Target, an ADP-ribosyl cyclase/cyclic ADP-ribose hydrolase from fabids (possibly a single domain): MAINEEATPSPSSSRPWKYHVFLSFRGEDTRNNFTGHLCRALRQKGINTFMDDELRRGEDISTALLQAIEESKISIIVFSEDYASSKWCLDELVKILDCKKSFEQMVWPVFYKVDPSDIRNYRASFGKALANHECKFKDNMEKVQIWKAALKEAANLSGWPLLDEYFSIHPL

Starting nanobody (VHH): QVQLVESGGGLVQAGGSLRLSCAASGFTDEILVMAWYRQAPGKEREWVAAILLFDVLIKYADSVKGRFTISRDNAKNTVYLQMNSLKPEDTAVYYCYVKDDRDYWGQGTQVTVSA

The predicted pose of the binder on its target:
Amino acid sequence: MAINEEATPSPSSSRPWKYHVFLSFRGEDTRNNFTGHLCRALRQKGINTFMDDELRRGEDISTALLQAIEESKISIIVFSEDYASSKWCLDELVKILDCKKSFEQMVWPVFYKVDPSDIRNYRASFGKALANHECKFKDNMEKVQIWKAALKEAANLSGWPLLDEYFSIHPL
Amino acid sequence: QVQLVESGGGLVQAGGSLRLSCAASGFTDEILVMAWYRQAPGKEREWVAAILLFDVLIKYADSVKGRFTISRDNAKNTVYLQMNSLKPEDTAVYYCYVKDDRDYWGQGTQVTVSA
């Protein structure tokens, strides 16, 4: 019996949620495999899920997308090989971490065929992607530093590494 | 008032089985994150198994794969840990865990596996 409470109770349980789950992912990497299967499984269980569909977006992250992040109980970040190559994904990541702080949202990183240490230390595909962004966004290096900090923060969260495996779906 | 009440611990011989239960109450929203952790004397608490998003995502620590099974009964808001082929190394206090607005922990139930 007995619950170990924090000294500072959270007010987040009173905030309305439009979605249970928001999925942040790189469509080219996982739309038709891990993330697509995850979204389908969640929806079959009646879990209201927002799947970030990059095909619907223009050049800038939409207000509707930012609002969907704010209105979700859980944000799942599917880190994959090309996640950091997408400015859209990095902007979503920054917003998700802001919501974690502001609304005490749950944030779950999933490391799909990537090593979290490569994210934390900007190696392999994450290092290459950041180097390209540093070159492309020379006039806005502050933004690139914000993206780098967000990647490191997210890679230090507890997550569910799915090395070379598909997620387990309970058969119905 | 949130409560997590574990049961099912005890003393068992190596090779035996135990089934742990954790009844969750007092949550105002659906429970999407349920897990089991354990802590041996003098060691840090370690993750054992998790069942996420009802039962869409299930994951086990490598040390228990193939021997332990996590499940839940959504109508009872109860999570279970079926522990088979128990080893002395499994001796620990087992804690039920729920993540919602914050981390919630049960009081723990002792599992002791004799050689």

The site was a hydrophobic patch formed by the target's Leu38, Leu42, Ile47, Ile74, Met106, Trp108 and Trp160, bordered by Lys45 and Lys73. The nanobody covered it mainly with nonpolar CDR1 and CDR2 residues and met both lysines with aspartates. Residues were numbered sequentially along each chain, without an antibody scheme. All structures and binding effects came from computational models, and none was measured.

Round 1 changed the binder's Asp55, in CDR2, to Arg, and the variant came out behind in the prediction. Asp55 had formed a salt bridge with the target's Lys45. Arginine would have set like charges side by side, which may explain why no reliable binding arrangement emerged.

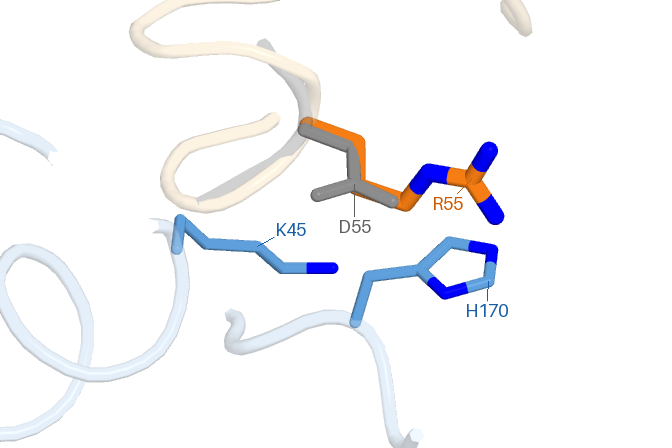
Asp55 to Arg, overlaid on the earlier pose near target Lys45 and His170, with the old side chain gray, the new one orange and target residues blue. Only one of the repeated predictions is pictured each time, with dashes for its possible hydrogen bonds; only those that persist from model to model count as bonds in the text.

In round 2, Asp55 to Phe also underperformed in silico. A neutral ring could not pair with the target's Lys45, and placement was again uncertain. Losing the salt bridge thus seemed costly even without added repulsion.

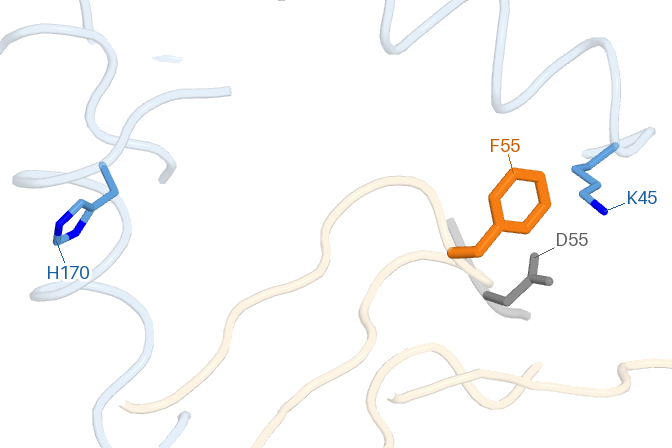
Asp55 to Phe near target Lys45 and His170.

Round 3 combined Leu52 to Phe, Phe54 to Trp, Val56 to Gly and Leu57 to Tyr, for a large predicted loss. These CDR2 residues had covered much of the patch, including the target's Trp108, Ile47, Leu42 and Leu38. Enlarging three while removing the fourth side chain may have spoiled the fit, but without a credible complex none could be singled out.

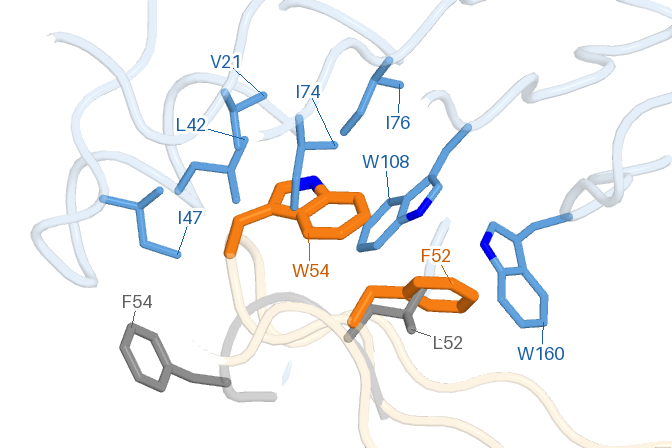
Phe54 to Trp and Leu52 to Phe, overlaid on the earlier pose near target Ile47, Trp108 and Trp160.

With Asp55 to Pro in round 4, the modelled interaction got much weaker. The variant could not be placed reliably. Proline removed the charge facing the target's Lys45 and also restricts the backbone, a possible reason for the steeper loss.

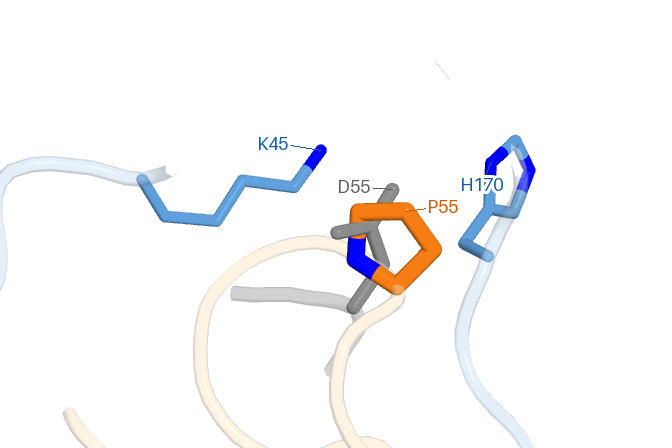
Asp55 to Pro, overlaid on the earlier pose near target Lys45 and His170.

Round 5 changed Glu30 to Ile in CDR1 and came out far ahead in the prediction. A backbone-mediated hydrogen bond with the target's Lys73 gave way to packing against His20. As the nanobody shifted, its Leu32 reached the target's Ile47 and its Phe54 reached Lys45, while its Val56 left Ala41. A nonpolar side chain probably suited this edge of the patch better than a carboxylate, which is costly to bury. The variant became the best design so far.

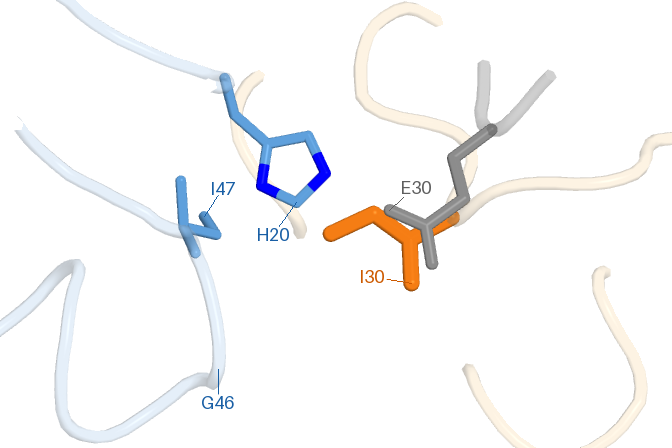
Glu30 to Ile near target His20, Gly46 and Ile47.

Leu53 to His, in round 6, was expected to reduce affinity. This CDR2 leucine had rested against the target's Leu42, Ile47 and Trp108, of which histidine kept only Ile47. The binder moved and found some new contacts, but lost others, including the Asp55 salt bridge and Ile30's packing. The polar ring appeared poorly matched to this hydrophobic spot.

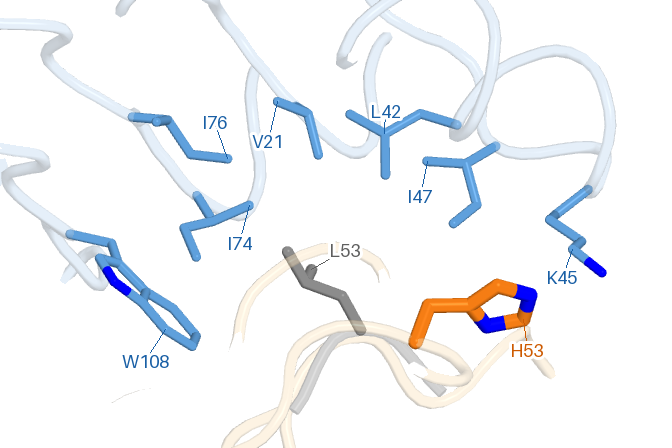
Leu53 to His near target Leu42, Ile47 and Trp108.

Round 7 introduced Leu53 to Phe, Val56 to Glu, Lys59 to Ile and Asp100 to Glu, and underperformed badly in silico. No dependable complex resulted. Crowding at position 53, a charge beside the target's Leu42, altered contact with Leu163 and a longer salt-bridge partner for Lys73 were all possible causes.

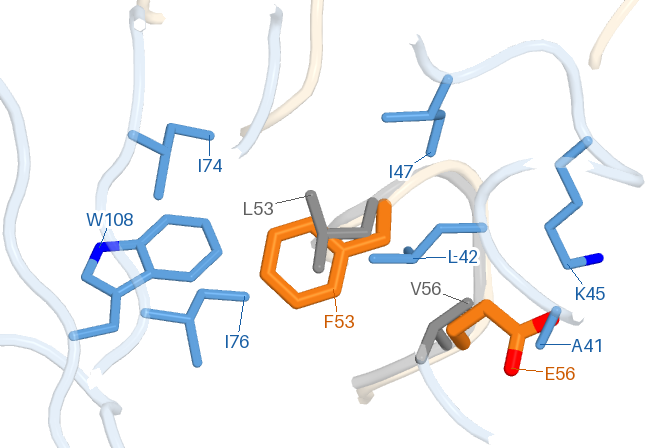
Leu53 to Phe and Val56 to Glu, overlaid on the earlier pose near target Leu42, Lys45 and Trp108.

In round 8, Leu57 to Trp gave a predicted gain. The CDR2 leucine had by then only grazed the target's Trp108, whereas the indole lay against Ile76, Trp108, Val110 and Ile169. Filling this nonpolar space apparently outweighed the lost contact between the binder's Leu52 and the target's Trp160. Trp57 was carried forward with Ile30.

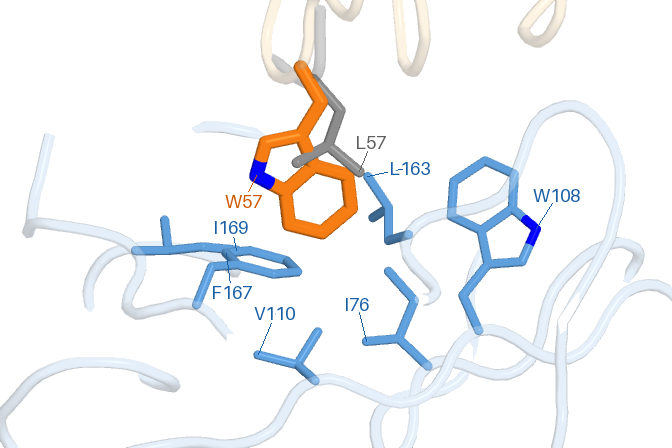
Leu57 to Trp near target Ile76, Trp108, Val110 and Ile169.

The modelled interaction weakened in round 9, with Val33 to Asn in CDR1. Valine had touched the target's Met106 and Trp108; asparagine kept Trp108 and traded Met106 for Trp160. The binder's Ile30 and Leu32 also lost contact with the target's Ile47 and Ile74, respectively. An amide probably gained too little in these nonpolar surroundings to offset shedding its water.

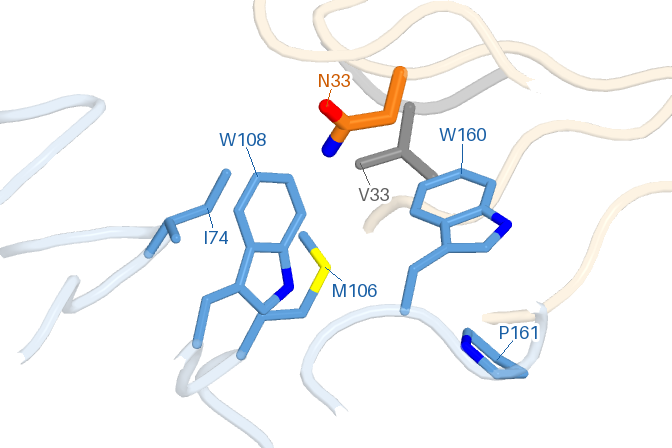
Val33 to Asn near target Met106, Trp108 and Trp160.

Round 10 brought together Ala35 to His, Phe54 to Ile, Asp100 to Ser and Asp101 to Lys, and fell far behind in the prediction. Phe54 had lain against the target's Lys45 and Ile47, and Asp100 had paired with Lys73, while the other two contributed little contact. Losing the ring or the charge could have mattered, but the variant's placement was too uncertain to tell.

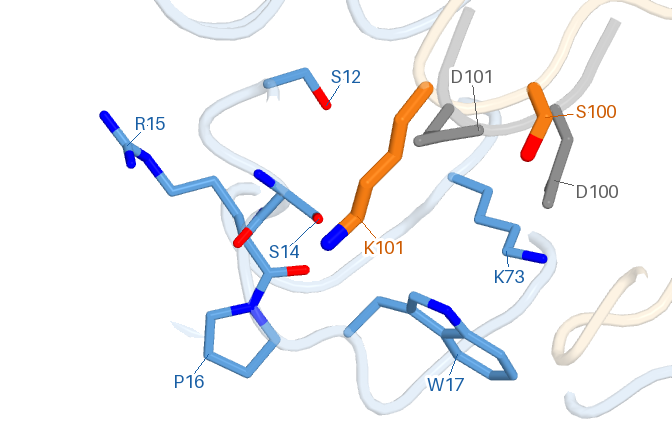
Asp101 to Lys and Asp100 to Ser, overlaid on the earlier pose near target Ser12, Trp17 and Lys73.

Asp103 to Arg, in round 11, left predicted affinity about the same and was not kept. The CDR3 aspartate had only brushed the target's Trp160, and arginine found no consistent partner, so charge seemed to matter little here in this pose.

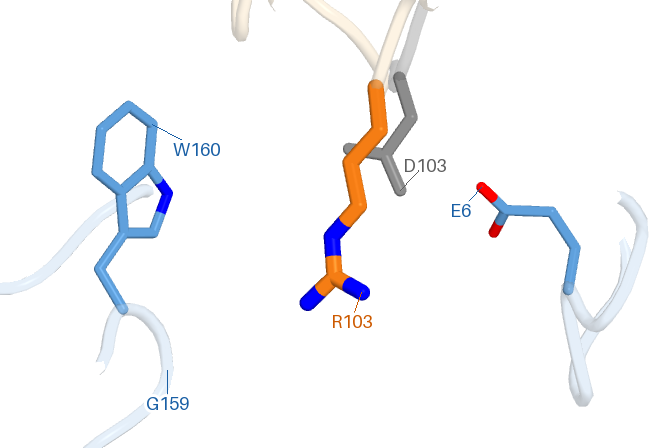
Asp103 to Arg near target Glu6, Gly159 and Trp160.

Round 12 made the CDR3 substitutions Tyr97 to Phe, Lys99 to Tyr, Asp101 to Gly and Asp103 to Arg, and outperformed the best design so far in silico. Where Lys99 had touched only the target's Met106, tyrosine packed against Lys73, Ile74 and Met106 and hydrogen-bonded to the backbone of Lys73 and Met106. Phe97 met Met106 in place of Trp160, and Gly101 made only glancing contact. Arg103 now touched Met106 and bonded to the backbone of the target's Glu104. In the shifted pose, the binder's Asp100 exchanged its salt bridge with Lys73 for a backbone-mediated hydrogen bond. Tyr99 was a plausible contributor but was never tested alone, and Arg103 alone had been neutral. All four were carried forward.

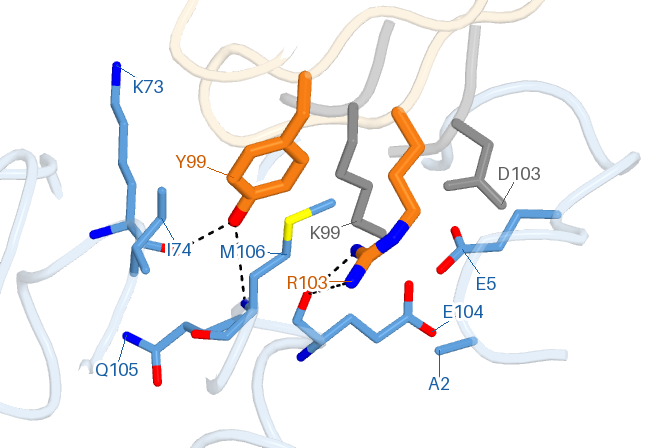
Lys99 to Tyr and Asp103 to Arg near target Lys73, Ile74, Glu104 and Met106.

Round 13 combined Leu53 to Val with the reversions Trp57 to Leu, Phe97 to Tyr and Gly101 to Asp, for a predicted loss. Valine no longer reached the target's Val21 or Trp108, and Leu57 merely skimmed the surface where tryptophan had packed. Tyr97 kept Met106 and Asp101 touched Lys73, while the binder shifted and regained its Asp100 salt bridge. Poorer hydrophobic filling was the likeliest explanation, in line with round 8.

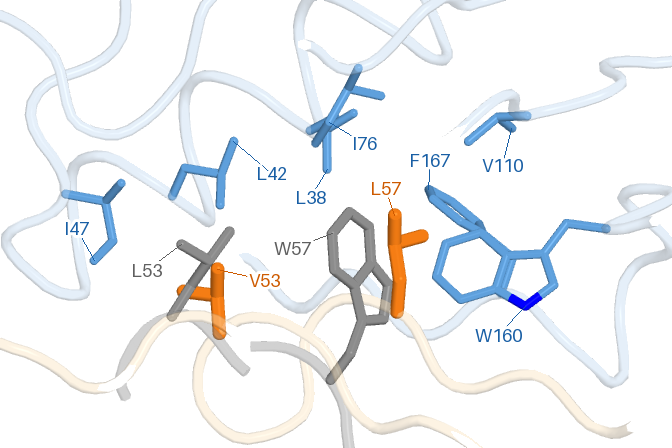
Trp57 to Leu and Leu53 to Val near target Leu38, Leu42, Ile47 and Ile76.

In round 14, Leu32 to Arg was expected to reduce affinity sharply. The CDR1 leucine had nestled against the target's His20, Lys73 and Ile74. Arginine would have placed a bulky positive group in a partly nonpolar niche beside a lysine, and no convincing complex formed.

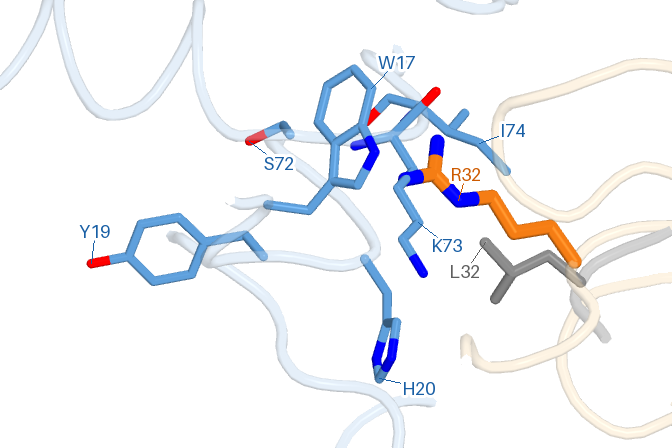
Leu32 to Arg, overlaid on the earlier pose near target His20, Lys73 and Ile74.

Round 15 applied Asp29 to Ser, Asp100 to Ser, Gly101 to Ala and Tyr104 to Arg, and the modelled interaction became far weaker. Asp29 had formed a hydrogen bond with the target's His20 and a salt bridge with Lys73, which Asp100 also contacted. Removing both acids near that lysine may have undermined the pose, which became unreliable, although the substitutions were not separated.

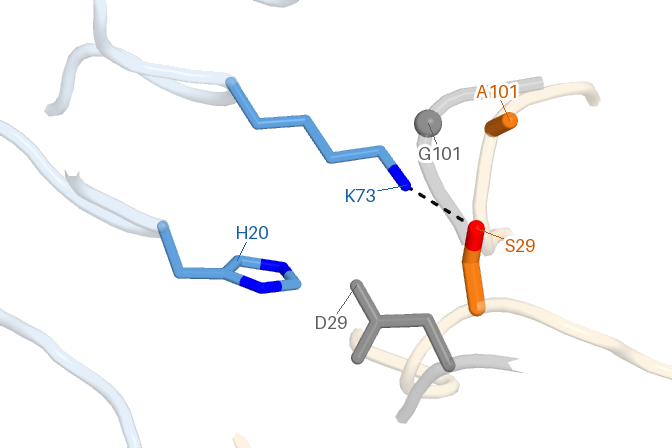
Asp29 to Ser and Gly101 to Ala near target His20 and Lys73.

Arg102 to Ser, in round 16, came out about level in the prediction and was not adopted. The CDR3 arginine's hydrogen bond and packing with the target's Ser12 disappeared, suggesting that this peripheral loop contact was worth little.

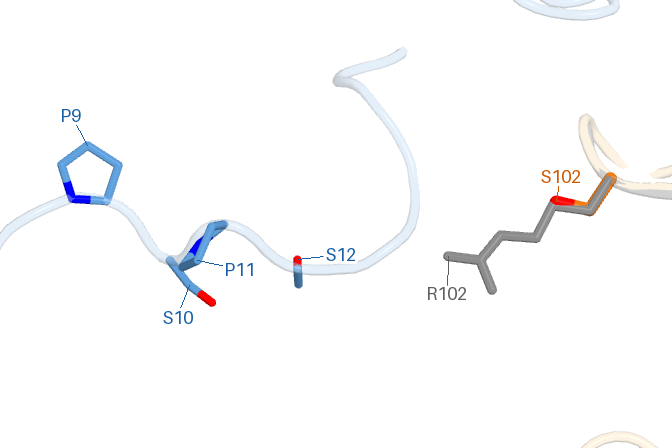
Arg102 to Ser near target Ser10, Pro11 and Ser12.

Round 17 changed Tyr104 to Phe, with no clear predicted effect, and it too was set aside. Neither CDR3 ring engaged the target consistently. A shift in pose brought the binder's Trp57 against the target's Leu163, without evident benefit.

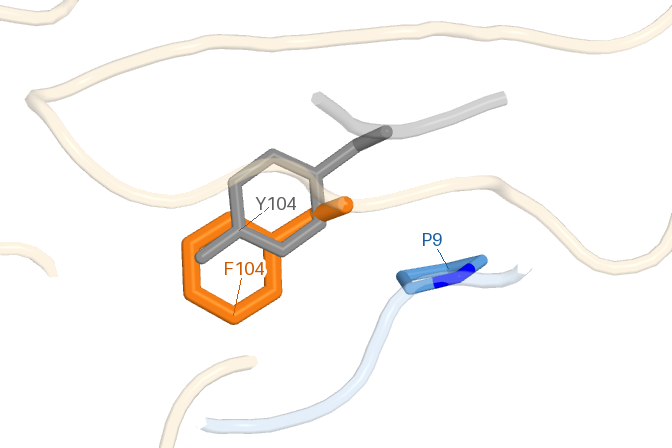
Tyr104 to Phe near target Pro9.

The best design overall was that of round 12, carrying Ile30, Trp57, Phe97, Tyr99, Gly101 and Arg103. It had a confidently modelled interface and came out far ahead of the starting nanobody in the prediction.

Final nanobody: QVQLVESGGGLVQAGGSLRLSCAASGFTDIILVMAWYRQAPGKEREWVAAILLFDVWIKYADSVKGRFTISRDNAKNTVYLQMNSLKPEDTAVYYCFVYDGRRYWGQGTQVTVSA

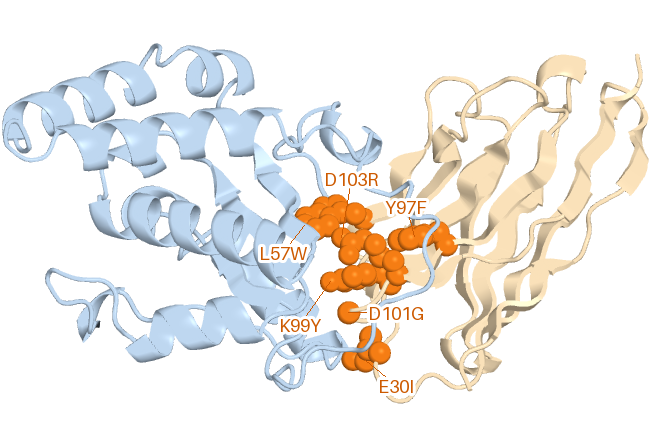
The final complex, with the target pale blue, the binder pale orange and side chains that differ from the start as orange spheres.

The predictions favored a well-filled hydrophobic center. On the binder, this meant isoleucine at 30 and leucine at 32 against the target's His20, valine at 33 and leucine at 53 against Trp108, and tryptophan at 57 near Ile76. At the rim, they favored Asp55 opposite the target's Lys45 and, on evidence from combined substitutions only, Asp29 and Asp100 near Lys73 and a Phe97, Tyr99 and Arg103 grouping around Met106. Binder positions 102 and 104 tolerated the single substitutions tried. The models argued against polar or charged residues at 32, 33 and 53, a return to leucine at 57, and removal of the acid at 55.